Student: How does a small helical binder cover a largely hydrophobic patch while also satisfying the charged and polar groups around it? That is the problem posed by this site on a GAF and ANTAR domain-containing protein from Arthrobacter.

The target sequence is: MEELTFVFARLKGLMLTEVNAGQAVEDLAEAVKKSVPGSLGAGVSLIDDQGRKRSTGYTDDVVAAADALQYELGQGPCLTAWAAETTVQVDDVRTDGRWPLWQQSVSDLPLRSTLSTALIHAGRSIGALKVYSPLPHAFSAQDRKQLALLASPAAILLGSAQPDTAPAAVSEALQEALSARDVIHTARGILMERHGLDADSALRRLLSEASTTKNDLRAVALLVIDGATGSSR

The starting minibinder, of 81 residues, is: MSERERRSRREILELLEDVKEAVRPILNTRDLNPDEFEVLKNLLDWFFRQLMELVAGSEELKEAVKGRKREAMDMVERKEQ

Tutor: Two binder helices and the loop between them face a mostly helical site. All structures here, and all verdicts on whether binding rises, falls or holds, are computed rather than measured. Each trial edits the best design so far, which we call the reference.

Student: What does Phe47Tyr do?

Tutor: Predicted binding is far weaker. Phe47, on the binder's second helix, rests against target Val7, Phe8 and Leu11, whereas the tyrosine variant has no reliable modelled placement. This nonpolar patch probably offers the added hydroxyl no partner.

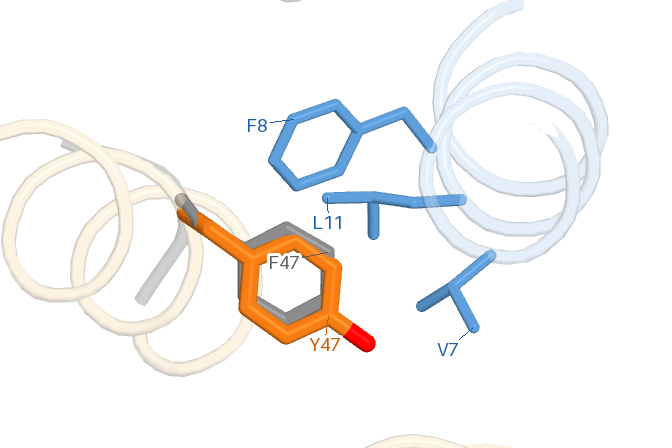
Phe47Tyr beside target Val7, Phe8 and Leu11, with the old side chain gray, the new one orange and target residues blue. Each close-up shows one of several predicted models, with close polar atoms joined by dashes; the text goes by what most predictions agree on, which may be fewer bonds.

Student: And Ile26Arg, on the first helix?

Tutor: It is strongly disfavored by the calculation. Isoleucine covers target Met1, Glu3 and Leu4; with arginine, the complex becomes uncertain. Despite the nearby glutamate, a long, charged side chain seems a poor substitute for compact hydrophobic packing.

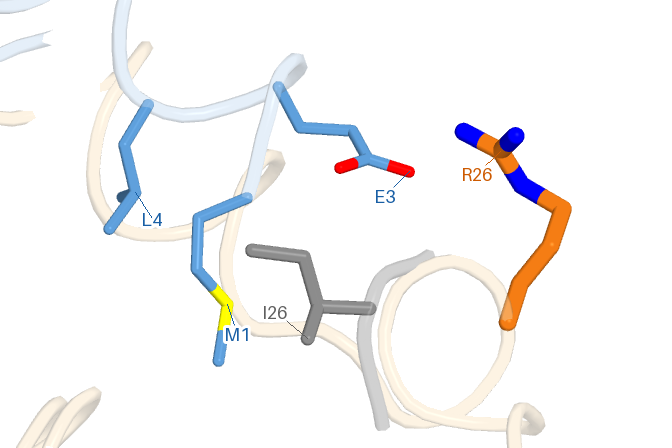
Ile26Arg, overlaid on the reference pose, with target Met1, Glu3 and Leu4.

Student: How does Phe47Ser fare?

Tutor: This is a much poorer predicted binder, with no dependable pose. Serine is small and polar, so it presumably leaves target Val7, Phe8 and Leu11 without the cover that the ring supplies.

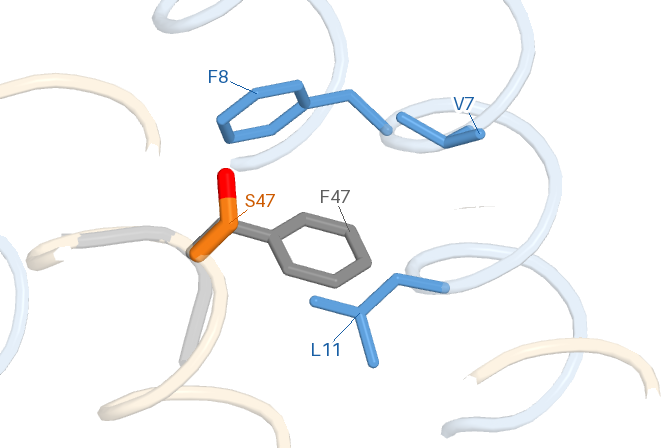
Phe47Ser, overlaid on the reference pose, with target Val7, Phe8 and Leu11.

Student: What about Asn42Thr, on the second helix?

Tutor: It is predicted to impair binding. Asparagine touches target Ala31 and Lys34 and hydrogen-bonds to Ser35. The shorter, branched threonine may not reach that partner, though the variant's placement is too uncertain to tell.

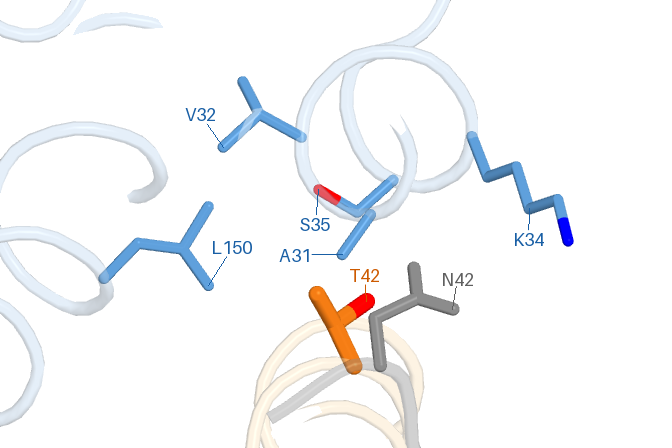
Asn42Thr among target Ala31, Val32, Lys34, Ser35 and Leu150.

Student: What happens with Asp35Gly?

Tutor: Predicted binding is far stronger, and this becomes the reference. Aspartate, near the start of the second helix, lies against target Gln146; glycine only grazes Gln142 and Gln146. The gains appear nearby: binder Asn33 hydrogen-bonds to target Gln142, binder Glu36 forms a salt bridge with target Lys145, and binder Val39 meets target Leu149. Removing the charged side chain may let this region settle closer.

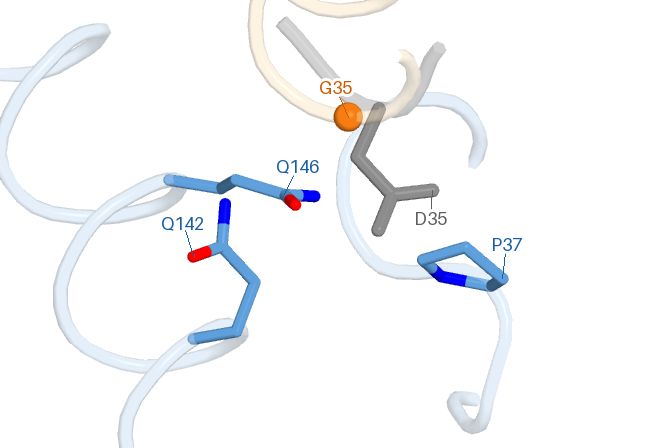
Asp35Gly with target Pro37, Gln142 and Gln146.

Student: And Trp46Tyr?

Tutor: Predicted binding is about the same, so tryptophan stays. From the second helix, either ring contacts target Phe8, Asp27, Leu28 and Leu157 and hydrogen-bonds to the Ala24 backbone. Tyrosine loses packing against target Ala24, Ala154 and Leu158, while binder Arg49 gains a salt bridge to target Asp27. An aromatic hydrogen-bond donor may be the main requirement.

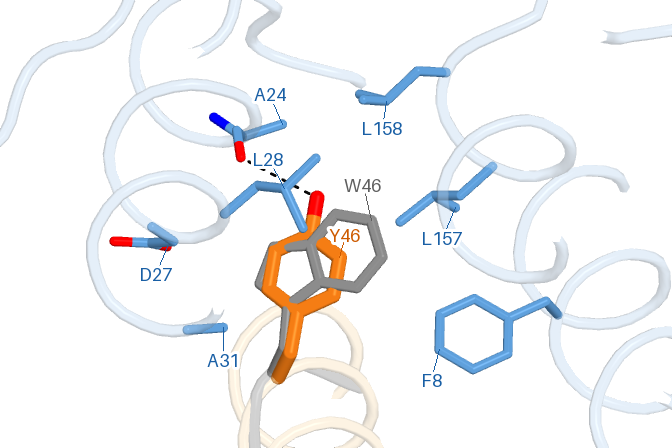
Trp46Tyr with target residues including Phe8, Ala24, Asp27 and Leu157.

Student: What does Leu54Val do, farther along that helix?

Tutor: It is predicted to improve binding and joins Gly35 in the reference. Leucine contacts target Leu14, whereas valine contacts target Met15, and binder Glu11 also eases away from Leu14. A shorter hydrophobic side chain may fit this end of the interface more comfortably.

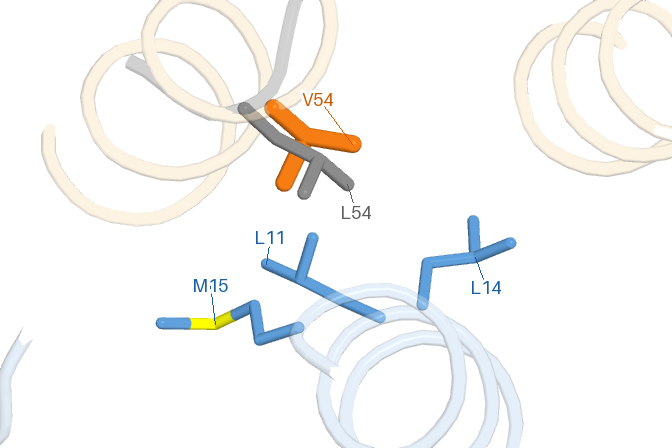
Leu54Val beside target Leu11, Leu14 and Met15.

Student: How about Leu43Phe?

Tutor: The calculation strongly disfavors it. Leu43, on the second helix, nestles among target Met1, Leu4, Leu150 and Pro153, and no convincing complex emerges with phenylalanine. Both are hydrophobic, so the likely difficulty is fitting a larger, rigid ring.

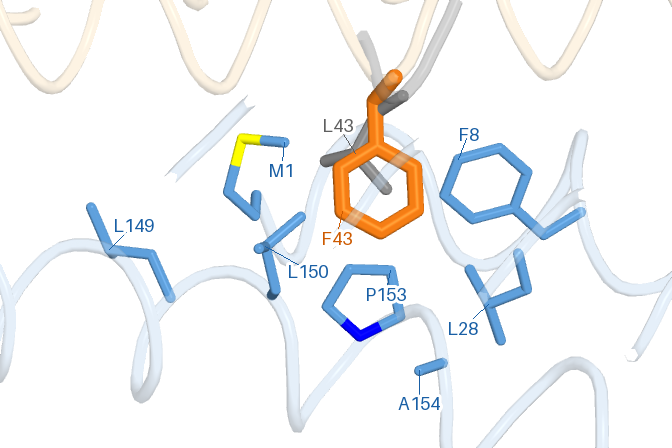
Leu43Phe amid target residues including Met1, Phe8, Leu150 and Pro153.

Student: And Arg49Lys?

Tutor: Predicted binding hardly moves, and the reference stands. Arginine, on the second helix, forms a salt bridge with target Asp27 but also sits near the positive Lys34. Lysine only brushes Asp27. Losing both an attraction and a repulsion may roughly balance out.

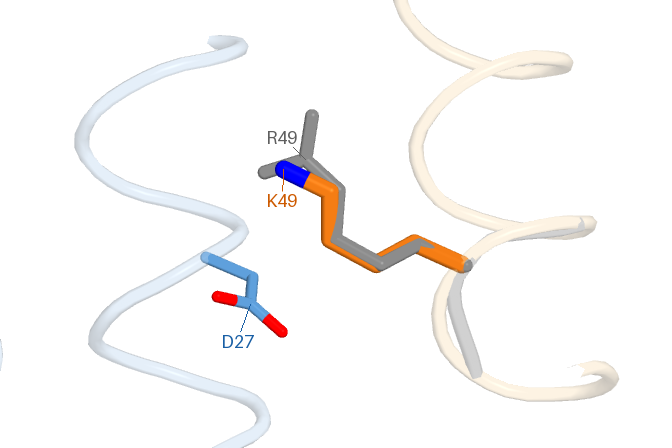
Arg49Lys beside target Asp27.

Student: What comes of Pro25Arg?

Tutor: The calculation has no real preference, so proline remains. It has no steady target contact from its place in the first helix, and arginine merely skims target Glu3. Binder Glu11 regains its contact with target Leu14, without evident benefit.

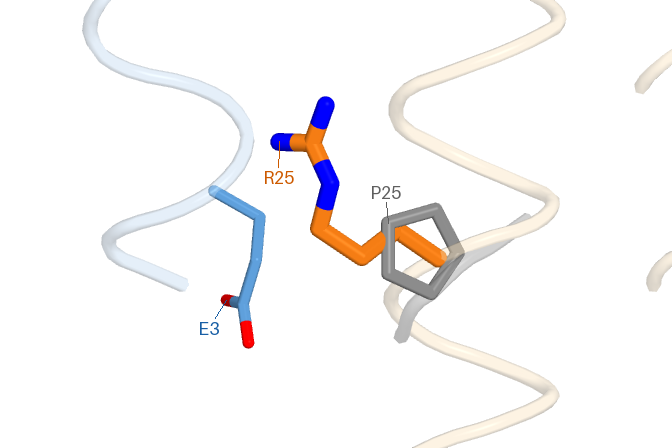
Pro25Arg beside target Glu3.

Student: What about Asn33Glu, in the loop?

Tutor: It is a poorer predicted binder. Asparagine's hydrogen bond to target Gln142 gives way to a glancing contact. Glutamate's added length and charge together may sit awkwardly here, but the contacts alone do not establish the cause.

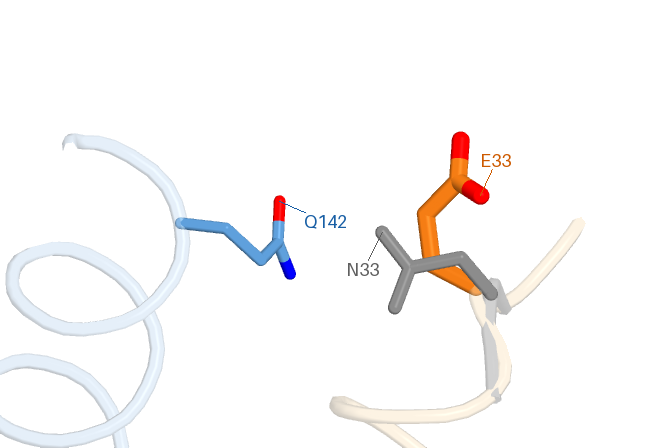
Asn33Glu near target Gln142, with the old binder overlaid on the new pose.

Student: And Glu11Asp?

Tutor: Predicted binding is essentially unchanged, and the edit is not kept. Either acid on the first helix makes only marginal contact with target Arg10 and Leu14, so shortening the side chain probably sacrifices little.

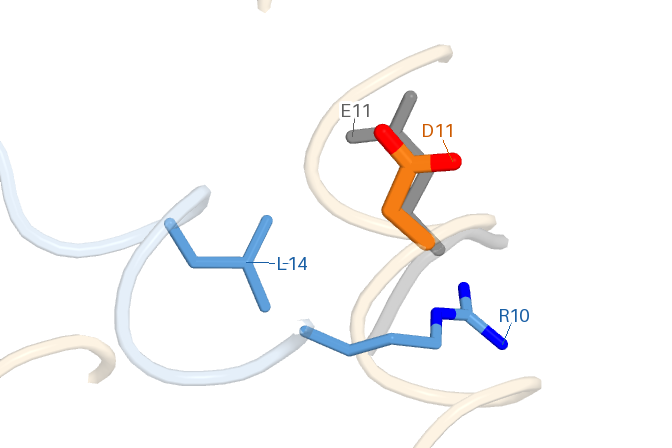
Glu11Asp with target Arg10 and Leu14.

Student: How does Ala22Glu turn out?

Tutor: It is predicted to impair binding severely. Alanine, on the first helix, lightly touches target Glu3, Leu4 and Val7. Glutamate presses against Val7, and binder Ile26 loses target Met1. A larger, charged group against nonpolar surface probably costs hydration and disturbs neighboring packing. A light contact need not mean spare room.

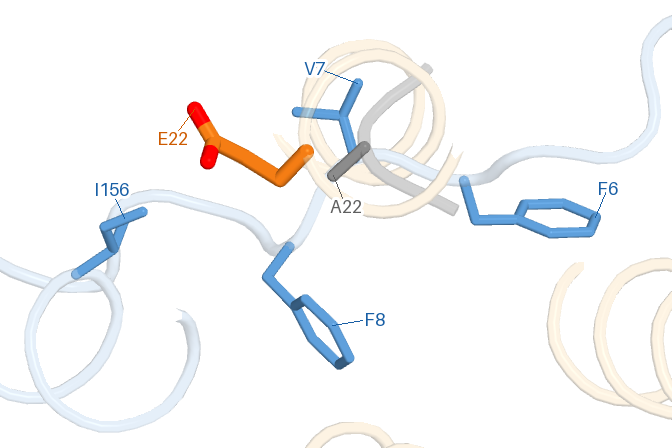
Ala22Glu near target Phe6, Val7, Phe8 and Ile156, with the old binder overlaid on the new pose.

Student: What does Val54Met do?

Tutor: Predicted binding is much weaker, so valine stays. Methionine trades target Met15 for Leu14, which binder Glu11 also contacts again. This resembles the arrangement with leucine and suggests that longer side chains fit less well, although it does not explain the size of the loss.

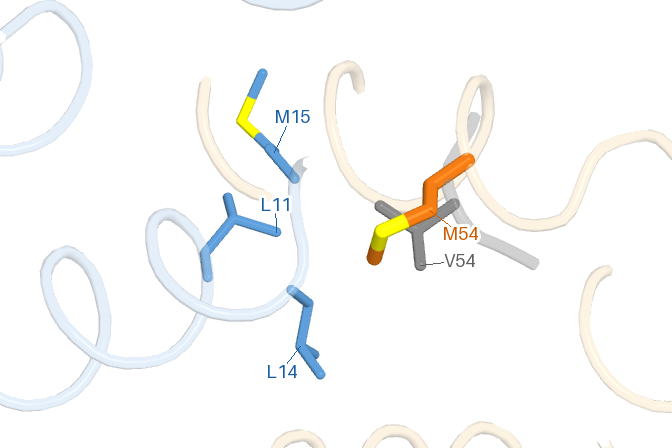
Val54Met beside target Leu11, Leu14 and Met15.

Student: And Asn33Asp?

Tutor: It is a comparable predicted binder and is not carried forward. Aspartate keeps the hydrogen bond to target Gln142 and adds a salt bridge to target Lys145, which binder Glu36 also leans against. Surface ion pairs often yield little because both charges must give up water, and that may apply here.

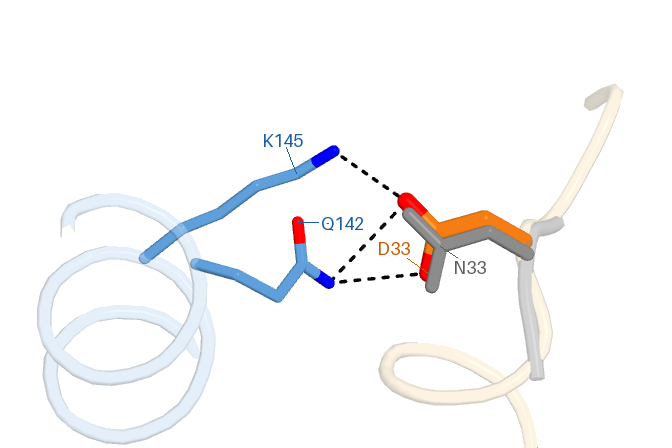
Asn33Asp with target Gln142 and Lys145.

Student: What about Leu15Ala?

Tutor: The calculation heavily disfavors it. From the first helix, leucine spans target Val7, Arg10 and Leu11; alanine reaches only Leu11. Binder Trp46, Phe47 and Leu51 also lose target Phe8, Val7 and Leu11, respectively. Binder Glu11, Asp18 and Ala22 gain contacts that evidently do not compensate. Leucine's bulk seems to support the seating of both helices.

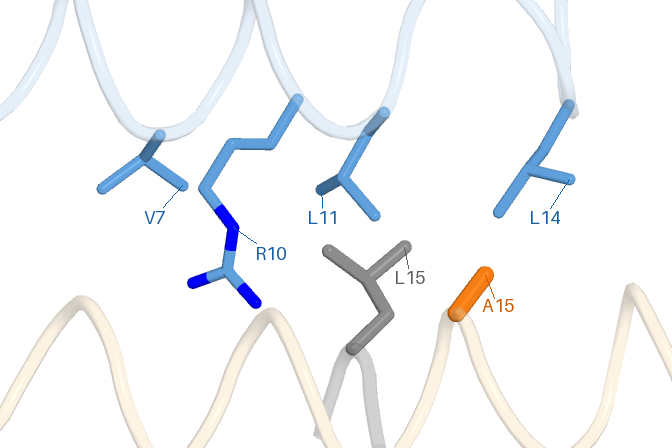
Leu15Ala with target Val7, Arg10, Leu11 and Leu14.

Student: How does Asn33Leu compare?

Tutor: Predicted binding stays about level, and asparagine is retained. Leucine only grazes target Gln142, while binder Glu11 picks up target Leu14. The hydrogen bond to Gln142 thus appears dispensable, so its loss alone is unlikely to explain the glutamate result.

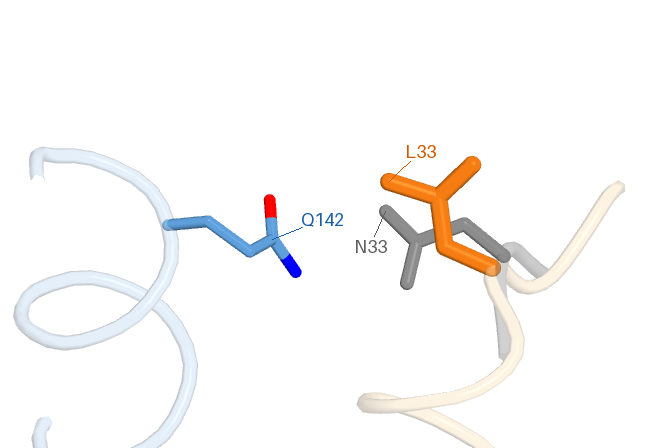
Asn33Leu beside target Gln142.

Student: And Phe47Pro?

Tutor: It is a far poorer predicted binder and cannot be placed with confidence. Proline removes the aromatic ring that covers target Val7, Phe8 and Leu11. Lacking a backbone amide hydrogen, it may also distort the second helix.

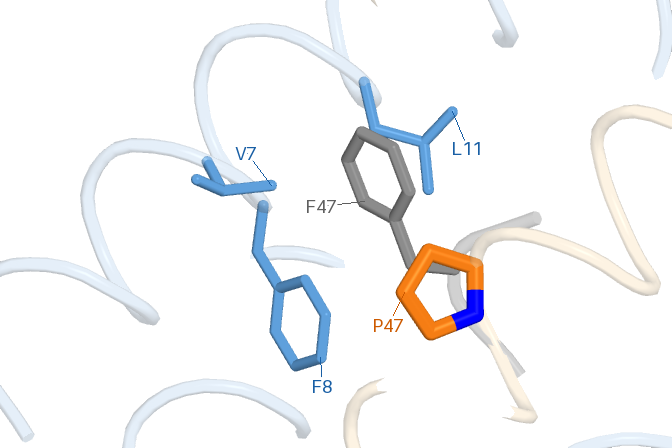
Phe47Pro with target Val7, Phe8 and Leu11.

Student: Which design comes out best overall?

Tutor: Asp35Gly + Leu54Val, a far better predicted binder than the start, with a confidently modelled interface. Its sequence is: MSERERRSRREILELLEDVKEAVRPILNTRDLNPGEFEVLKNLLDWFFRQLMEVVAGSEELKEAVKGRKREAMDMVERKEQ

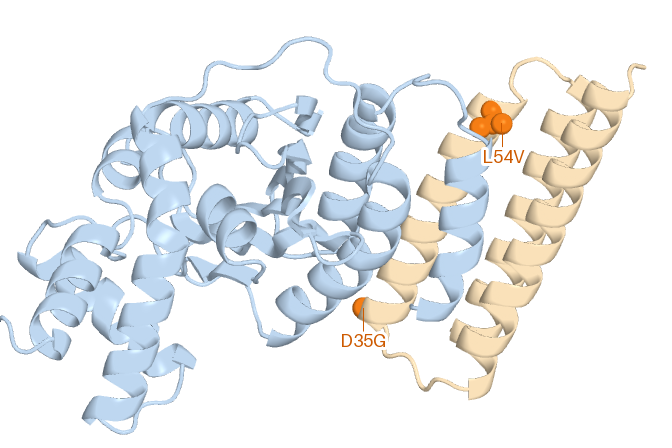
The final complex, with the target pale blue, the binder pale orange and Asp35Gly + Leu54Val as orange spheres.

Student: So what does this target want from a binder?

Tutor: The predictions favor a closely fitted hydrophobic core, carried by binder Leu15, Ile26, Leu43 and Phe47, with a hydrogen-bonding aromatic, tryptophan or tyrosine, at position 46. Around that core they favor glycine at 35, compact valine at 54, small alanine at 22 and polar asparagine at 42.

They tolerate the substitutions tried at binder positions 11, 25 and 49, and aspartate or leucine at 33, though not glutamate. An extra salt bridge brings no assured predicted gain. Above all, the predictions argue against large charged residues at 22 or 26, shrinking Leu15 to alanine, enlarging Leu43 to phenylalanine, methionine at 54, and exchanging Phe47 for a more polar or helix-breaking residue.